Editing a nanobody against a dual OB-containing domain protein

The surface covered by the binder lay mostly on loops and strands of the target, a dual OB-containing domain-containing protein from Gammaproteobacteria. It joined the amino terminus to segments further along the chain and presented aliphatic side chains, exposed backbone and an aspartate. All structures and binding effects described here were computed, and none was measured in a laboratory.

The target sequence was: MPSVQIVILAKSVKHGEHCVAGKCISTRRWYRPVSNLAGAELNHNQVMYRNIHGTYSVRPLQKIQMSFLQHAPLIHQPDNYLIDGIMWQQKYKINLDELD

The starting nanobody, of 119 residues, was: QVQLVESGGGLVQAGGSLRLSCAASGYTSSIAFMGWYRQAPGKERELVAGIVYGDNKLYYADSVKGRFTISRDNAKNTVYLQMNSLKPEDTAVYYCAARLYDDISTMYWGQGTQVTVSS

Modelled complex:
């Protein structure tokens, strides 16, 4: 059940439905988050991420940590992954050695 | 430390029923997801049923819809899987899984409980 860091490469919104896709920075695999096993797109709340400053919707070229319940491929959409409903995260590590 | 304790597995004849339980303890933040995965020999672990705690959204694998029901007891952080009309293809090790809000990089797993459905 993957949790991966993804660079967002595509985002679109049509009639309140959000399509997001990107690549895992370590494996270079595509991830397209979906809200059900039939490949349904996401609502506004499901494309939000949190960092130390607040909560925002994802934008292209951001590095976003996402968690999933499973790979959920369709014939025409092999990179679908079922979301677990947990808000995504954009973490940057504060290195305590850098604060000295 | 997070612990997930499964119970309720066993041997049952086709058409029969079993009820699995999973109790979660040792978590330091709120549970975001609990669910059941299964793994048959030679196959990948697959989601069977899950509950997303924030909105109580339920997920079921297509192969179990109408036969299995996931539920939870909020007071005890326990989830149940009622498995009815069991088939030999339901034979697998069933794992309880949980994810917490404060660390989405980790899925916590139980040790698994064997379910064997004989014809």
């Amino acid at each position: 059940m993957p949790s991966v860091q993804i660079v967002i490469l595509a985002k679109s919104v049509k009639h309140g439905e959000h399509c997001v896709a990107g690549k895992c920075i370590s494996t270079r695999r595509w991830y397209r988050p979906v809200s059900n096993l039939a490949g349904a797109e996401l609502n506004h709340n499901q494309v939000m991420y949190r960092n130390i400053h607040g909560t925002y919707s994802v934008r292209p070229l951001q590095k976003i940590q996402m968690s999933f319940l499973q790979h959920a491929p369709l014939i025409h959409q092999p990179d679908n992954y079922l979301i677990d409903g947990i808000m995504w995260q954009q973490k940057y590590k504060i290195n305590l050695d850098e604060l000295d | 430390q997070v612990q997930l304790v499964e119970s309720g597995g066993g041997l049952v004849q086709a058409g029969g029923s079993l009820r699995l339980s999973c109790a979660a303890s040792g978590y330091t933040s709120s549970i975001a997801f609990m669910g059941w995965y299964r793994q048959a020999p030679g196959k990948e672990r697959e989601l069977v049923a899950g509950i997303v705690y924030g909105d109580n959204k339920l997920y079921y694998a297509d192969s179990v819809k109408g036969r299995f029901t996931i539920s939870r007891d909020n007071a005890k952080n326990t989830v149940y899987l009622q498995m009815n009309s069991l088939k030999p293809e339901d034979t697998a090790v069933y794992y309880c899984a949980a994810r917490l809000y404060d660390d989405i990089s980790t899925m916590y797993w139980g040790q698994g409980t064997q379910v064997t459905v004989s014809s």

Residues were numbered sequentially along each chain, without an antibody numbering scheme. Each candidate was made from the best design so far, called the working design, and compared with it.

The first candidate, R99W, had a greatly reduced predicted engagement with the target. In the binder's CDR3, R99 had formed a salt bridge with target D84, hydrogen-bonded to the backbone of M1 and F68, and packed against S67 and I86. With tryptophan, no reliable complex emerged. A rigid, neutral ring cannot pair with a carboxylate as arginine does, which may explain the loss.

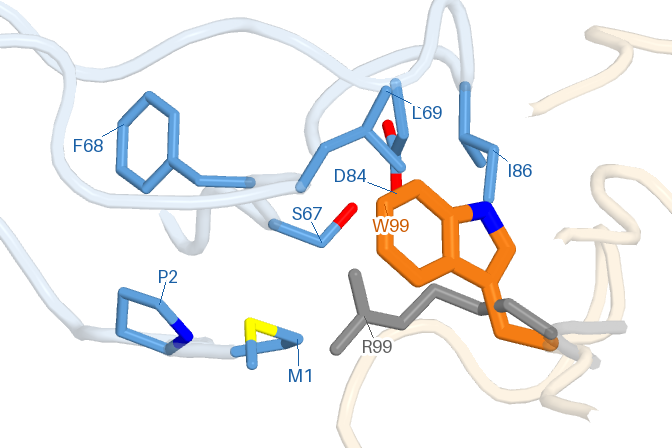
R99W is laid onto the earlier pose near target M1, F68 and D84, with the old side chain gray, the new one orange and target residues blue. Throughout, dashed lines are the polar contacts of just the one model drawn; the text goes by what most predictions agree on, which may be fewer bonds.

After V52L, the modelled interface was plausibly more stable, and this became the working design. In CDR2, valine had rested against target D84 and G85, whereas leucine lay against D84 alone. Binder L47 lost its packing on target L69, and binder I104 lost contact with S67 and its hydrogen bond to S3. The longer side chain may have fitted better, but the contacts did not explain the gain.

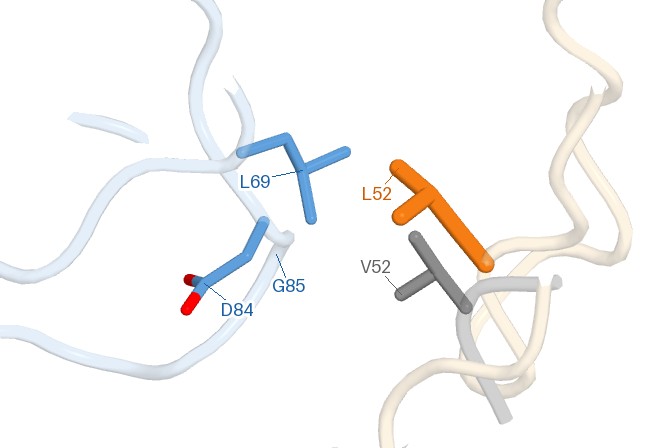
V52L is shown with target L69, D84 and G85.

G54N was predicted to reduce affinity. The CDR2 glycine had made no lasting contact, and asparagine only grazed target G85. Glycine tolerates unusual backbone angles, so its replacement may have strained the loop for little return.

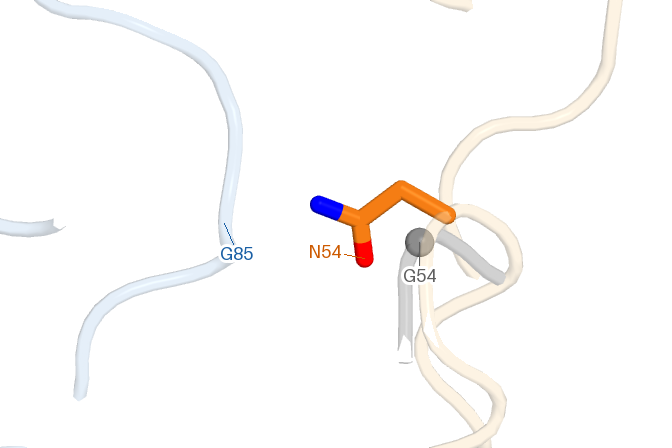
G54N is shown beside target G85.

With R99I+I104Y, the binder was expected to fall far short of the working design. These CDR3 edits replaced the arginine paired with target D84 and an isoleucine packed against S3 and I86, and the complex could not be modelled with confidence. Their effects were inseparable, although the result resembled the earlier loss of charge at position 99.

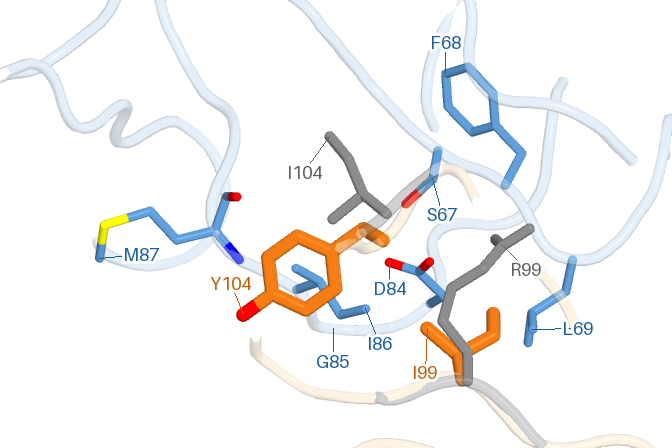
R99I+I104Y is laid onto the earlier pose near target S67, F68, D84 and I86.

The Y59V+Y101G variant was predicted to bind about as well as the working design, which was retained. Binder Y59, in CDR2, had hydrogen-bonded to the backbone of target S35 and packed on L69 and L82, while Y101, in CDR3, had lain against I86. Both smaller replacements only brushed the target. New packing of binder L47 on target L69, and of binder L52 on G85, may have compensated.

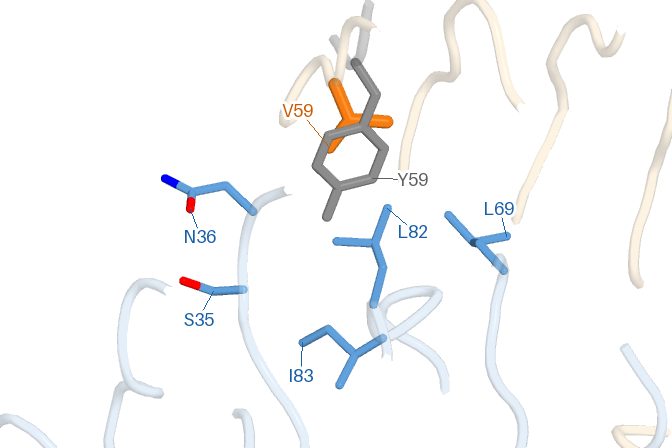
Y59V is shown with target S35, L69 and L82.

K57R+Y59K produced weaker predicted binding. At CDR2 position 57, arginine lost the hydrogen bond that lysine had made to the backbone of target S35. K59 kept the tyrosine's bond to that backbone but lost its packing on L69 and L82, although binder I104 regained target S67. A charge may have suited those leucines poorly, but either edit could have been responsible.

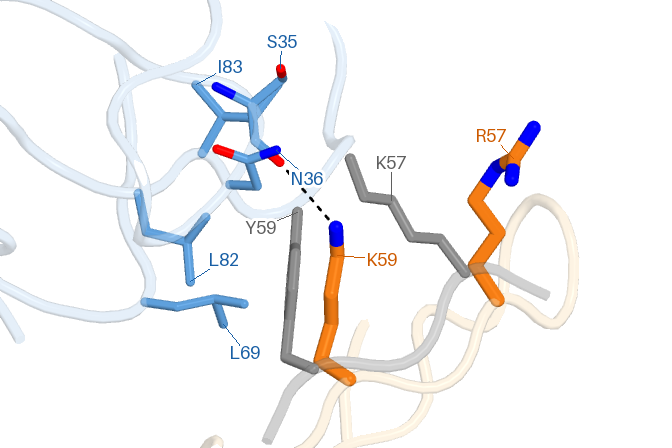
K57R+Y59K is shown with target S35, L69 and L82.

For L52F+N56G, computed engagement was greatly reduced, and no dependable pose was found. Binder L52 had packed on target D84, whereas N56, also in CDR2, had no persistent contact. The ring may have been too bulky, or the glycine may have loosened the loop.

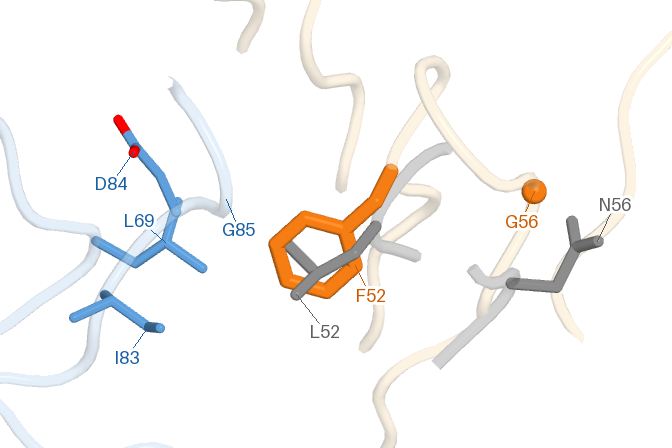
L52F+N56G is shown near target L69, D84 and G85.

The modelled interface after S30G+S105G was plausibly more stable, and both edits were carried forward. Position 30, in CDR1, made no regular contact before or after. In CDR3, S105 had grazed target S3, and glycine came lightly against M1, P2, S3 and S67. Binder R99 added packing on D84, while binder Y59 lost its bond to S35. Greater flexibility may have let CDR3 settle, but neither edit was isolated.

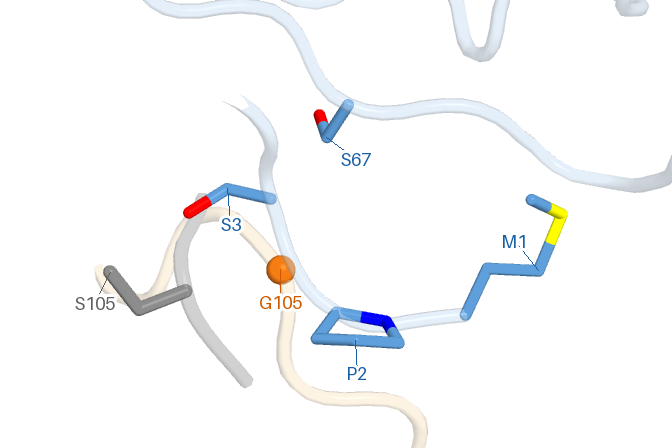
S105G is shown with target M1, P2, S3 and S67.

F33I was predicted to reduce affinity sharply. The CDR1 phenylalanine had packed on target L69, and with isoleucine the binder found no convincing placement. Hydrophobic character alone was apparently insufficient, and the reach and flat face of the ring probably mattered.

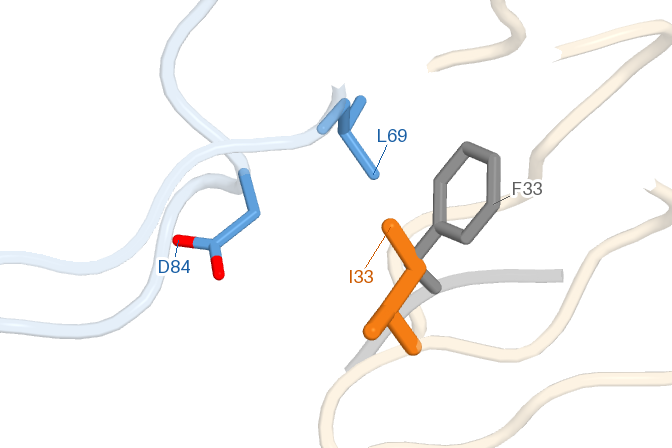
F33I is shown with target L69 and D84.

With A32G+L52F, the binder was expected to underperform the working design by a wide margin. In CDR1, A32 had packed on target I86, which glycine scarcely reached. F52 kept contact with D84 and added L69, but binder Y59 lost both L69 and a hydrogen bond to the I83 backbone, and binder K57 lost its bond to S35. New contacts elsewhere did not compensate. Both candidates containing F52 had fared badly, suggesting crowding, although each carried another edit.

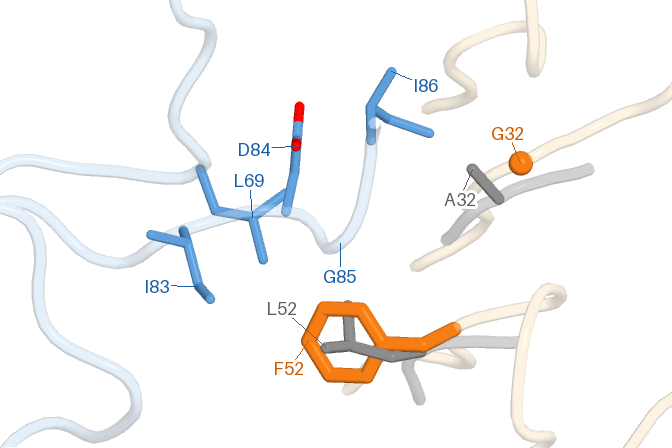
A32G+L52F is shown with target L69, D84 and I86.

The L52V+G105S variant was predicted to bind far worse. Valine packed on target D84 and G85, where leucine had packed on D84, and serine grazed only P2 and S3. Binder Y59 lost its bond to I83, and binder R99 exchanged packing on D84 for S67. These reversions left only S30G of the accepted edits, suggesting that it could not sustain the gains alone.

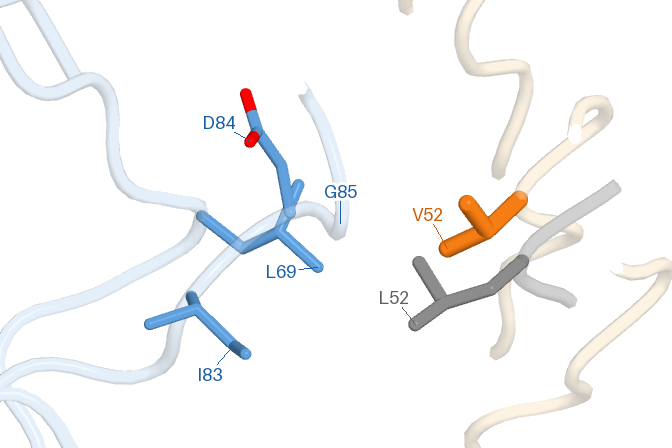
L52V is shown with target I83, D84 and G85.

R99K+G105D produced tighter predicted binding and became the working design. Lysine kept the salt bridge and packing with target D84 but gave up the arginine's backbone bonds to M1 and F68 and its contact with I86. Where glycine had only brushed the amino terminus, D105 hydrogen-bonded to both the backbone and side chain of target S3. Binder Y101 and I104 gained packing on I86 and S3, respectively. A carboxylate readily accepts bonds from amide and hydroxyl groups, which offered a plausible explanation, though the credit belonged to the pair.

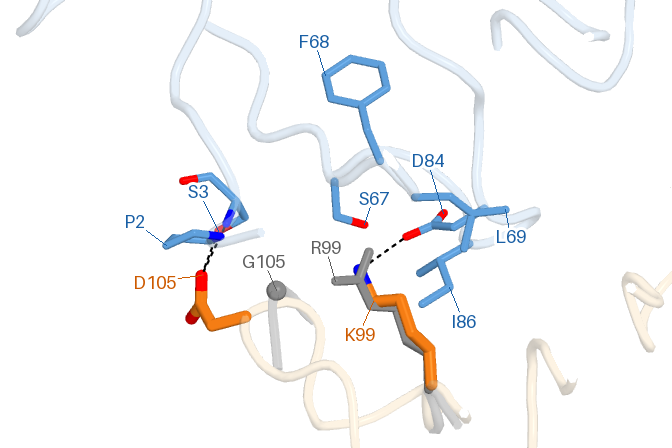
R99K+G105D is shown with target S3, F68, D84 and I86.

Predicted engagement fell with K99R+D105K. Arginine kept the salt bridge to target D84 and recovered its bonds to M1 and F68, but K105 barely reached S3 and lost both of the aspartate's hydrogen bonds. Binder L52 also lost the packing it had by then on target G85. Lysine cannot accept such bonds, and the recovered arginine contacts apparently did not make up for them.

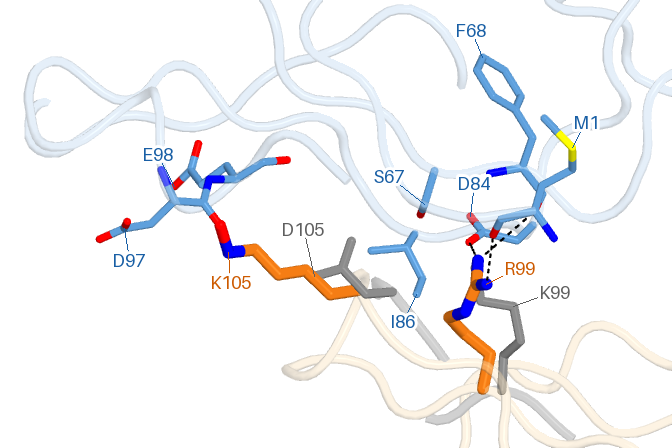
K99R+D105K is shown with target M1, F68, D84 and I86.

After Y101N+D105W, the modelled interface was plausibly less stable. N101 only skimmed target I86, on which tyrosine had packed, and W105 traded the bonds to S3 for packing on Q65, Y92 and K93. Gains elsewhere included a salt bridge from binder D102 to target R50, but binder L52 and I104 lost G85 and S3, respectively. The new contacts seemed a poor exchange for those at S3.

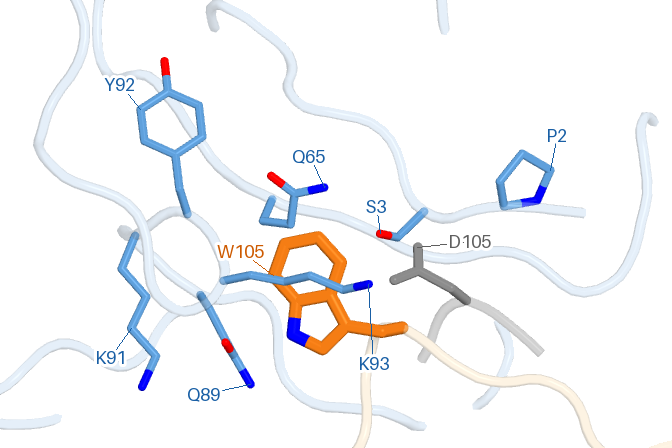
D105W is shown with target S3, Q65, Y92 and K93.

Y59F was predicted to leave affinity about the same and was not adopted. Phenylalanine retained packing on target L69 and L82, added N36 and lost the hydrogen bond to the I83 backbone. The tyrosine hydroxyl therefore appeared dispensable.

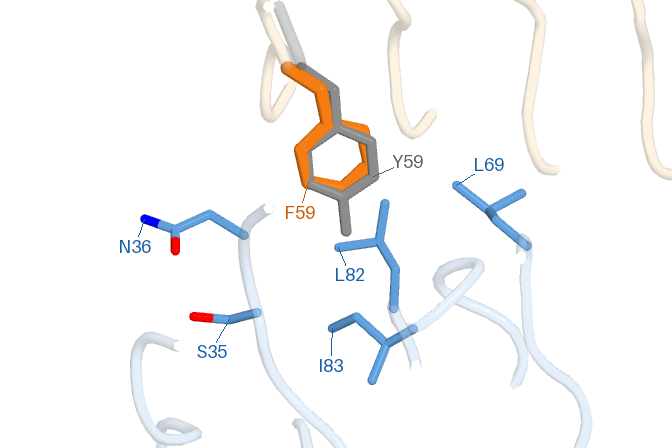
Y59F is shown with target N36, L69, L82 and I83.

With Y101W+M107W, the binder was expected to trail the working design badly. W101 only grazed target G85 and I86, losing the tyrosine's packing. At CDR3 position 107, tryptophan kept the methionine's contact with L69 and added packing and a backbone hydrogen bond at M1. Despite other gains, binder D105 lost its bond to the S3 backbone, Y59 its bond to I83, and L52 its contact with G85. Two large rings may have displaced their neighbours.

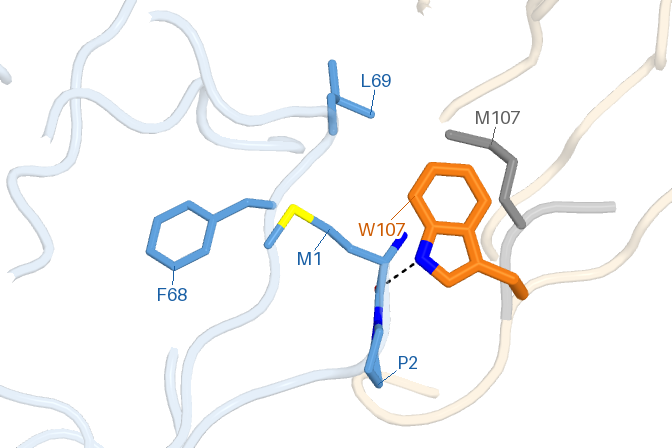
M107W is shown with target M1, P2, F68 and L69.

The I104A variant was predicted to bind about as well, and the working design stood. Alanine kept contact with target I86 but lost S3, while binder K99 gained packing on I86 and binder Y101 lost it. The full isoleucine side chain seemed unnecessary.

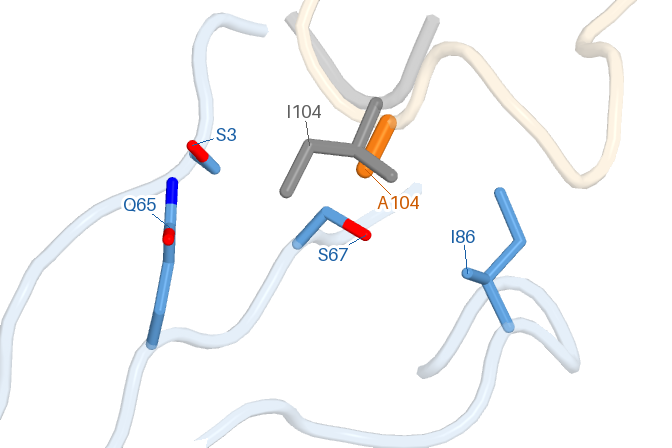
I104A is shown with target S3, Q65, S67 and I86.

The best design overall carried S30G+V52L+R99K+S105D relative to the start. It had a confidently modelled interface and far better predicted binding than the starting nanobody.

Its sequence was: QVQLVESGGGLVQAGGSLRLSCAASGYTSGIAFMGWYRQAPGKERELVAGILYGDNKLYYADSVKGRFTISRDNAKNTVYLQMNSLKPEDTAVYYCAAKLYDDIDTMYWGQGTQVTVSS

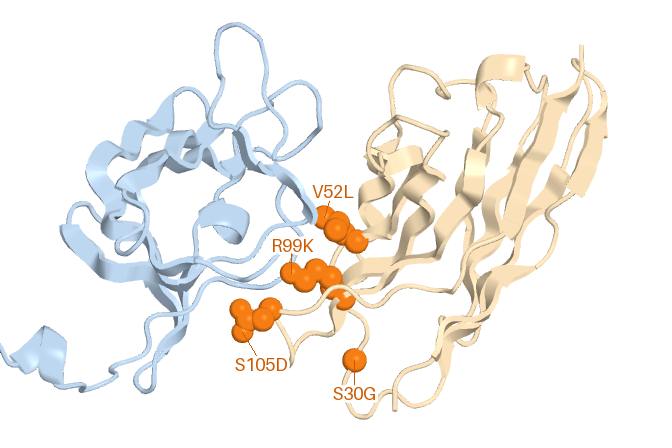
The final complex is shown with the target pale blue, the binder pale orange and the side chains that differ from the start as orange spheres.

Taken together, the predictions favored a positive side chain at binder position 99 to pair with target D84, and an aspartate at 105 to accept hydrogen bonds from target S3, with K99 and D105 the best pairing tried. They also favored the F33 ring against target L69 and leucine at 52 against D84 and G85. Binder A32 on target I86 and M107 on L69 completed the packing, though neither was tested alone. Position 59 accepted either tyrosine or phenylalanine, and 104 tolerated alanine. The predictions disfavored isoleucine at 33, asparagine in place of G54 and neutral residues at 99. With less certainty, because the edits were paired, they also disfavored lysine at 59 or 105, phenylalanine at 52 and tryptophan at 101, 105 or 107.